Substitutions in an antibody Fv against a Bacillaceae IDEAL domain-containing protein

The target, an IDEAL domain-containing protein from Bacillaceae: MENVKNHYKSLLLDYQEASRVFIETGRMSLLAYALERLEQFERKFIEAYSLEELLELQLELFPDGTLTTSEVI

The starting Fv, numbered sequentially along each chain: VH: EVQLVQSGAEVKKPGESLKISCKGSGYNFLKSFMAWVRQMPGKGLEWMGMINPFSGNFRYSPSFQGQVTISADKSITTAYLQWSSLKASDTAMYYCARTIVATGMAMDYWGQGTLVTVSS VL: DIVMTQTPLSSPVTLGQPASISCRSSQSLVDENGNTLLSWLQQRPGQPPRLLIYKVSNRFSGVPDRFSGSGAGTDFTLKISRVEAEDVGVYYCMQDFENPRTFGGGTKVEIK

Co-folded model of the target and the binder:
Amino acid sequence: MENVKNHYKSLLLDYQEASRVFIETGRMSLLAYALERLEQFERKFIEAYSLEELLELQLELFPDGTLTTSEVI
Amino acid sequence: EVQLVQSGAEVKKPGESLKISCKGSGYNFLKSFMAWVRQMPGKGLEWMGMINPFSGNFRYSPSFQGQVTISADKSITTAYLQWSSLKASDTAMYYCARTIVATGMAMDYWGQGTLVTVSS
Amino acid sequence: DIVMTQTPLSSPVTLGQPASISCRSSQSLVDENGNTLLSWLQQRPGQPPRLLIYKVSNRFSGVPDRFSGSGAGTDFTLKISRVEAEDVGVYYCMQDFENPRTFGGGTKVEIK
Repeated sequence: MENVKNHYKSLLLDYQEASRVFIETGRMSLLAYALERLEQFERKFIEAYSLEELLELQLELFPDGTLTTSEVI
Repeated sequence: EVQLVQSGAEVKKPGESLKISCKGSGYNFLKSFMAWVRQMPGKGLEWMGMINPFSGNFRYSPSFQGQVTISADKSITTAYLQWSSLKASDTAMYYCARTIVATGMAMDYWGQGTLVTVSS
Repeated sequence: DIVMTQTPLSSPVTLGQPASISCRSSQSLVDENGNTLLSWLQQRPGQPPRLLIYKVSNRFSGVPDRFSGSGAGTDFTLKISRVEAEDVGVYYCMQDFENPRTFGGGTKVEIK
């Protein structure tokens, strides 16, 4: 559903930003939180649908198979 | 099952180039980082830097900036450490280690190590 | 850079007796969420390091309960309640608080 897609996209973008901060500073707190939220969503999604559907959704949201939406650092 | 498999030992001469590898399997590269750690003979551990294998973003330890290149090929889940011109002082064991941030478990899995020997 | 200071350098121990290893950080390792980002690694002879303890006191998967970690402020301790032959090796503390990651100098545990 569209709301589920928008929520997942938001979680992936939060993880992308937290990953950028982590590589720059090495500080885990933001990244750990973002990853926990992302994984909680993914577990619930796989339970309700499937792993295959999750992978399809990831490719739909990020067609190049990356969590980063650009090369902006 | 998480595995990190490194390329085999190397014997080199000063001035030669070298690229060693670390292939990860059993986990999602989207959610982890790869670190490189040096251990000189009889010495402790030194963090060299890390890379996000998916984005290619990297950070070196200041002590290693300009001395090595860290890179990755996400299509084969492999990280690399390379020198353009080896020195005898580069003789060491080199480990890759997965850095994952779930609940503070940085460097939870380690490769078997790659011994690099540089001698005249 | 955060300096990690480890003592002792060597800890010869009679089999079945306890060992205690100290580590001190040059600054706080407490993050914005209240977690203290201090880990312990074990390196057996001829093997890569392996994670033993993370966040001061949490045992990693497969680590025996004879290993325990504790700490207050910037002072941390790894204890082995009864040293076994397989515990011979070098133990490192490591801070996971910021880059560059830094390690203690190591403590060699050996059977006397």

All structures and effects described here were computed by a predictive model, and none was measured.

The first variant combined VH Phe33 to Val, VH Val101 to Leu and VL Arg101 to Tyr, and gave a predicted loss in affinity. VH Phe33 had lain against target Ser19, Phe22, Ile23 and Leu31, whereas the smaller Val reached only Phe22. VH Leu101 kept target Met28 and Leu31 but lost Phe22 and Ala32, while VL Tyr101 preserved the hydrogen bond to the target Gly26 backbone. Poorer hydrophobic coverage was a plausible cause, though no substitution could be singled out. The starting Fv remained the baseline.

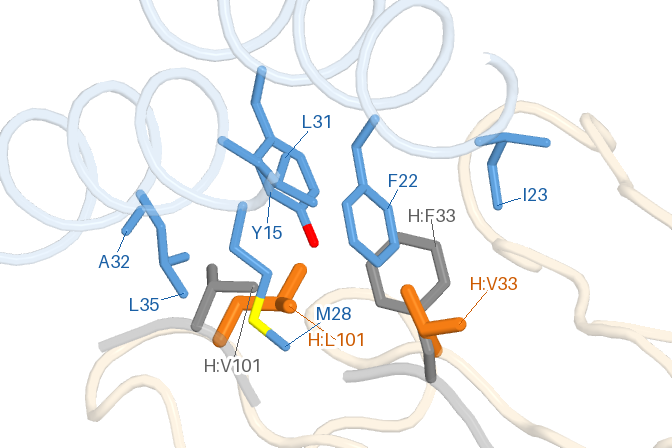
VH Val101 to Leu and Phe33 to Val, with old side chains gray, new ones orange, and target residues including Phe22, Met28 and Leu31 blue. Only one of the repeated predictions is pictured each time, with dashes for its possible hydrogen bonds; the text follows the consensus of the predictions, so the two can differ.

The predicted consequence of VH Phe33 to Tyr alone was greatly weakened binding. The complex could not be modelled reliably, so there were no new contacts to compare. Perhaps the added hydroxyl lacked a suitable polar environment in this design. Phe33 stayed.

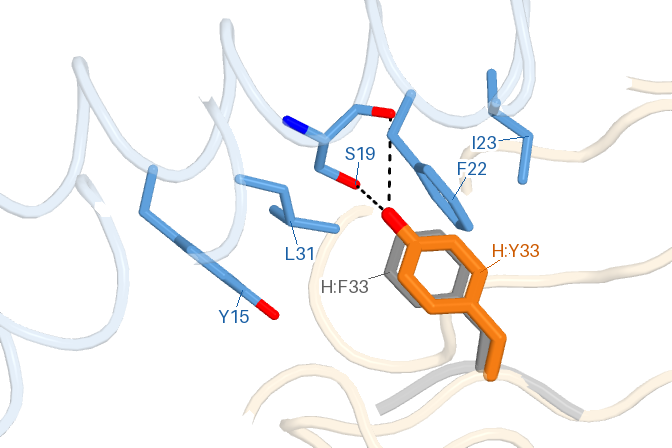
VH Phe33 to Tyr with target Tyr15, Ser19, Phe22, Ile23 and Leu31.

For VL Arg101 to Gln, computed binding was lower. Arg had rested against target Gly26 and hydrogen-bonded to its backbone, while Gln made no consistent contact. New contacts from VH Arg59 and Lys74 did not make up the difference. Gln can donate hydrogen bonds but was probably too short to reach, and the baseline kept Arg.

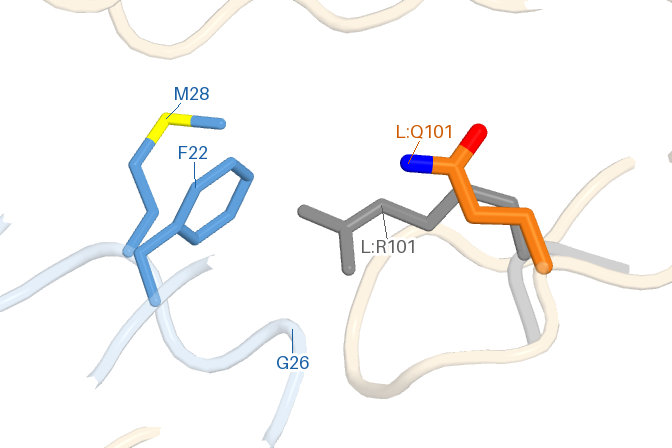
VL Arg101 to Gln with target Phe22, Gly26 and Met28.

According to the model, combining VH Ile100 to Asn, VL Phe97 to Tyr and VL Asn99 to Ser likely diminished binding. Neither residue at VH 100 held a lasting contact, and VL Tyr97 added a hydrogen bond to target Arg27. However, VL Ser99 only grazed target Thr25 and Gly26, losing the backbone-to-backbone hydrogen bond with Thr25, and VL Glu32 lost its salt bridge to target Arg27. A looser hold on this target loop may have outweighed the new bonds. All three were dropped.

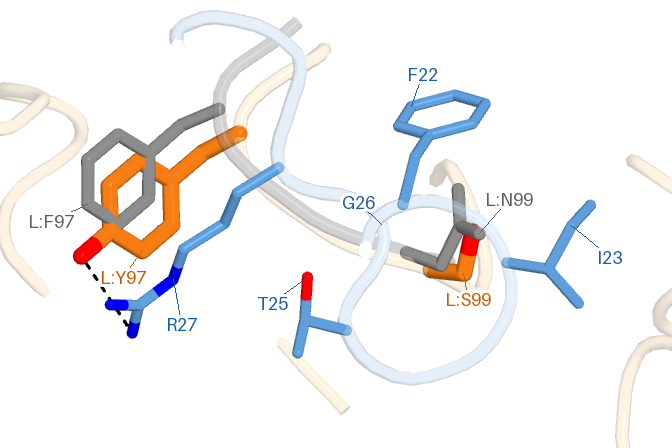
VL Asn99 to Ser and Phe97 to Tyr near target Thr25, Gly26 and Arg27.

The variant with VH Phe54 to Tyr, VH Asn57 to Met and VL Asp96 to Ile came out roughly level with the baseline in predicted binding. VH Tyr54 traded target Thr66 for Tyr15, VH Met57 extended from target Ile23 to Ser19 and Arg20, and VL Ile96 met target Met28 just as Asp had. The extra nonpolar surface brought no net benefit, and the baseline stood.

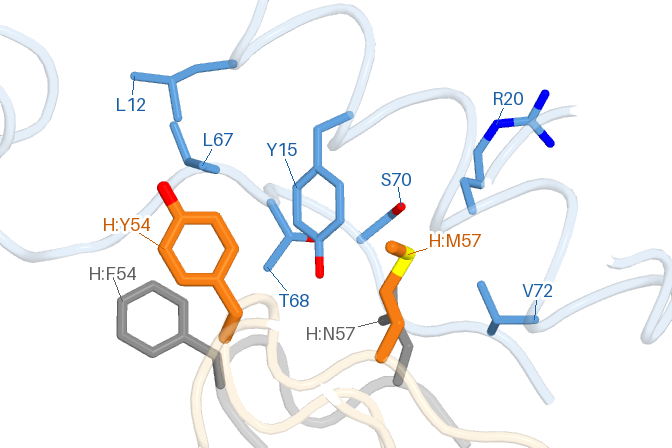
VH Asn57 to Met and Phe54 to Tyr near target Tyr15, Arg20 and Leu67.

With VH Leu30 to Tyr and VH Lys31 to Arg, the Fv was predicted to bind more tightly than the baseline. VH Tyr30 leaned on target Thr66, replacing Leu's contact with Leu67 and backbone hydrogen bond to Tyr15. VH Lys31 had touched target Leu35 and paired with Glu39 and Glu42; Arg kept only the Glu42 salt bridge and lay against Tyr15 and Leu38. Its broad guanidinium group may suit this mixed acidic and hydrophobic surface, though this variant did not separate the two substitutions. The pair became the baseline.

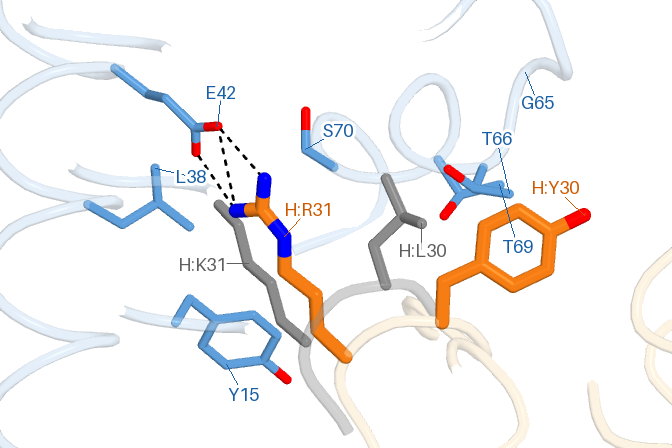
VH Lys31 to Arg and Leu30 to Tyr near target Tyr15, Leu38, Glu42 and Thr66.

The variant carrying VH Asn57 to Leu, VH Ala106 to Arg and VL Glu98 to Asp showed a large predicted loss in affinity. Beforehand, VH Asn57 had contacted target Ile23, VH Ala106 had brushed target Met28, and VL Glu98 had skirted target Thr25 to Arg27. The variant yielded no trustworthy complex. A bulky, charged Arg beside hydrophobic Met28 was one suspect, but the cause remained unresolved. None was kept.

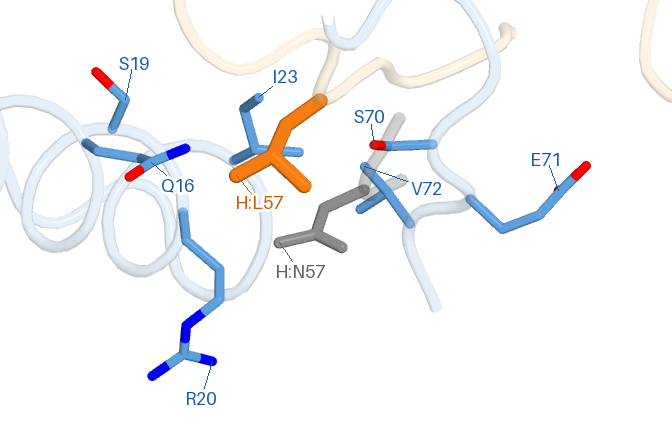
VH Asn57 to Leu near target Ser19, Arg20 and Ile23.

The modelled consequence of VH Phe58 to Thr was essentially preserved binding. Both residues only skimmed target Ile23, suggesting that the ring contributed little. Elsewhere, VH Arg59 gained contacts with target Glu24 while VH Tyr30 and Phe54 each lost contact with a target neighbour. The baseline retained Phe58.

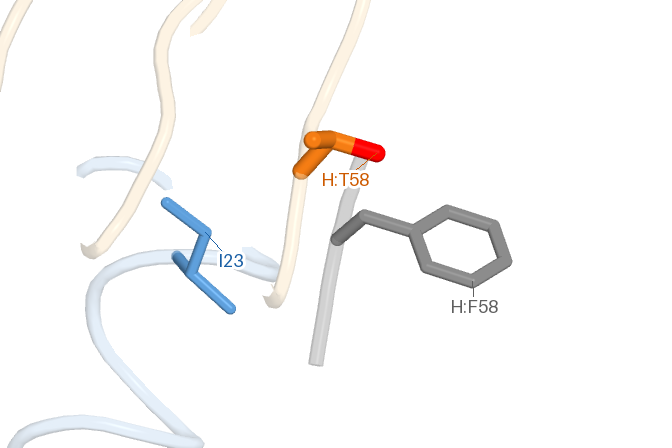
VH Phe58 to Thr with target Ile23.

For VH Met105 to Gly, predicted binding was higher. Met had made no stable contact, Gly came marginally within reach of target Met28, and VL Asn33 now touched target Ser29. These small changes hardly explained the gain, although removing the side chain may have let CDR-H3 settle more comfortably. Gly105 joined the baseline.

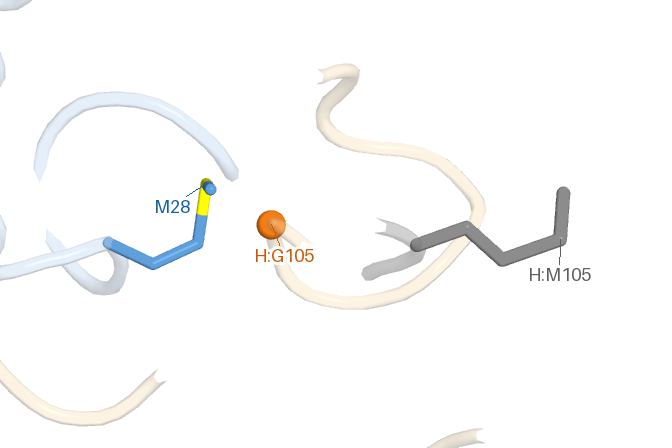
VH Met105 to Gly with target Met28, the old binder overlaid on the new pose.

By the model's estimate, reverting VH Tyr30 to Leu likely had little effect on binding. Tyr's contact with target Thr66 gave way to glancing contacts with Tyr15, Thr66 and Leu67. This suggested that VH Arg31 had supplied most of the earlier pair's benefit. The baseline was unchanged.

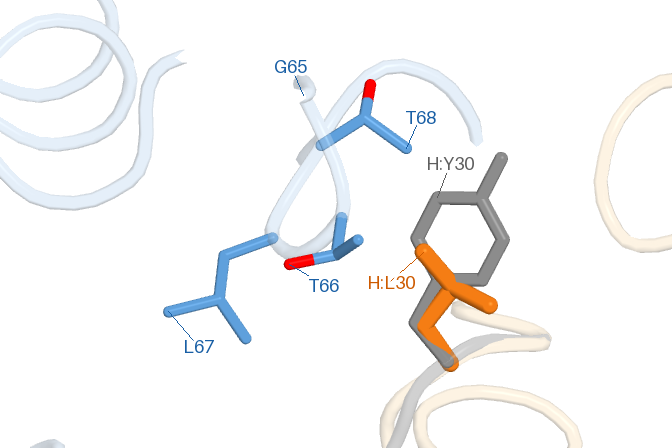
VH Tyr30 to Leu with target Gly65, Thr66, Leu67 and Thr68.

When VH Tyr30 to Leu was combined with VH Phe54 to Ala and VL Leu37 to Tyr, the result was a predicted binding gain over the baseline. VH Leu30 and Ala54 only brushed the target loop around Thr66 and Thr68, where the aromatic rings had rested. VL Tyr37 settled against target Met28, which Leu had scarcely reached, and VL Arg101 picked up target Phe22, although VL Glu32 lost its salt bridge to target Arg27. Aromatic rings pair well with methionine, making Tyr37 a plausible contributor, but its effect was not separated from that of Ala54. All three entered the baseline.

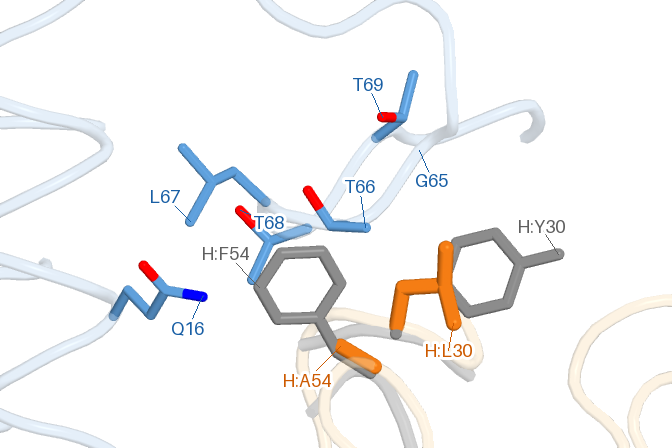
VH Tyr30 to Leu and Phe54 to Ala near target Thr66, Leu67 and Thr68.

With VH Phe33 to Tyr and VH Asn52 to Asp, the Fv was expected to bind about as tightly as the baseline. VH Tyr33 kept the ring contacts with target Phe22, Ile23 and Leu31, VH Asp52 stayed against Ile23, and both hydrogen-bonded to target Ser19. Tyr33 had been very costly on its own in the starting Fv, so Asp52 or the intervening substitutions apparently accommodated its hydroxyl. The pair was not adopted.

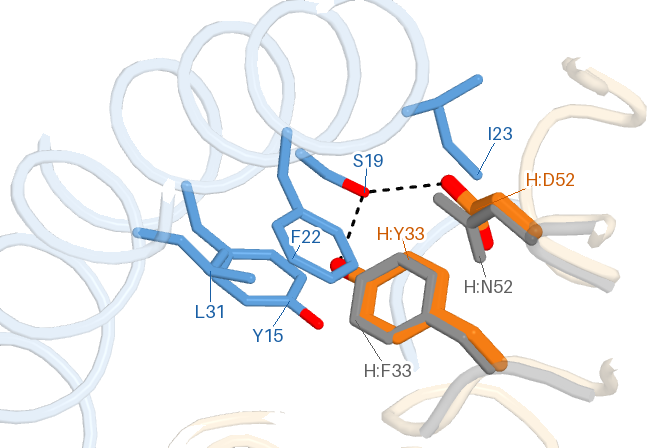
VH Phe33 to Tyr and Asn52 to Asp near target Ser19, Phe22, Ile23 and Leu31.

The VH Arg59 to Val variant showed no appreciable change in predicted affinity. Val kept the contact with target Ile23 but gave up the salt bridge to Glu24. That ion pair seemed dispensable, as often happens when water competes for the charges. Arg59 stayed.

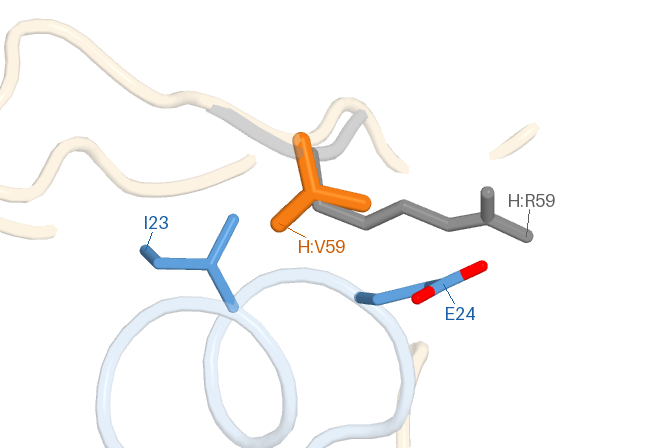
VH Arg59 to Val with target Ile23 and Glu24.

VH Asn57 to Trp left computed binding largely preserved. Like Asn, the much larger Trp contacted only target Ile23, so the position appeared to tolerate bulk without rewarding it. The baseline kept Asn.

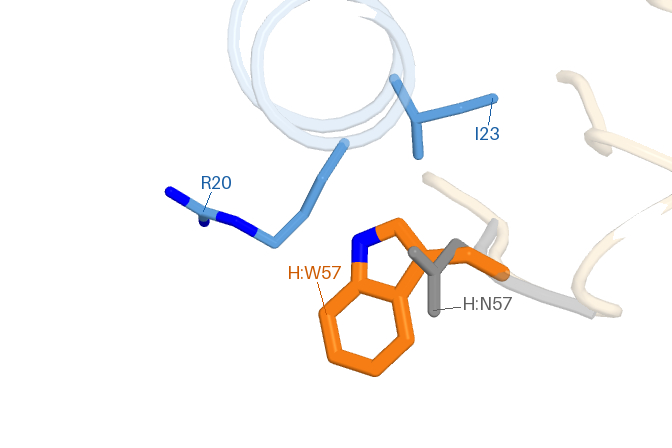
VH Asn57 to Trp with target Arg20 and Ile23.

For VH Ile100 to Thr, predicted binding held steady. Both side chains lay at the fringe of target Met28, probably too peripheral for the added polarity to matter. Ile was retained.

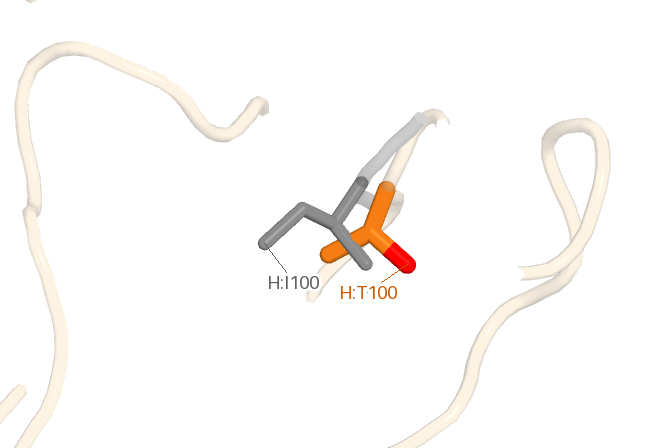
VH Ile100 to Thr, with no target residue close enough to be drawn.

The best design overall differed from the start by VH Lys31 to Arg, VH Phe54 to Ala, VH Met105 to Gly and VL Leu37 to Tyr. It was predicted to bind far better than the starting Fv, with a confidently modelled interface.

Its sequence: VH: EVQLVQSGAEVKKPGESLKISCKGSGYNFLRSFMAWVRQMPGKGLEWMGMINPASGNFRYSPSFQGQVTISADKSITTAYLQWSSLKASDTAMYYCARTIVATGGAMDYWGQGTLVTVSS VL: DIVMTQTPLSSPVTLGQPASISCRSSQSLVDENGNTYLSWLQQRPGQPPRLLIYKVSNRFSGVPDRFSGSGAGTDFTLKISRVEAEDVGVYYCMQDFENPRTFGGGTKVEIK

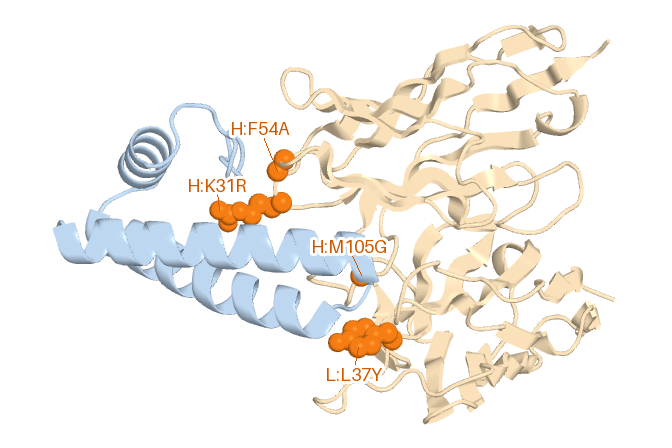
The whole final complex, with the target pale blue, the binder pale orange and side chains that differ from the start as orange spheres.

Taken together, the predictions favored hydrophobic coverage of target Phe22, Ile23, Met28 and Leu31, supplied by an aromatic ring at VH 33, Met at VH 50, Val at VH 101 and Tyr at VL 37. Around that core they favored VH Arg31 against target Glu42, and backbone hydrogen bonds to target Thr25 and Gly26 from VL Asn99 and a long donor such as VL Arg101. Small residues suited VH 105 and were at least tolerated at VH 54, while single substitutions at VH 30, 57, 58, 59 and 100 mattered little. The predictions argued against Gln at VL 101 and against Tyr at VH 33 without supporting changes. More tentatively, since the evidence came from combined substitutions, they also disfavored shrinking VH 33 or VL 99, or placing a large charged residue at VH 106.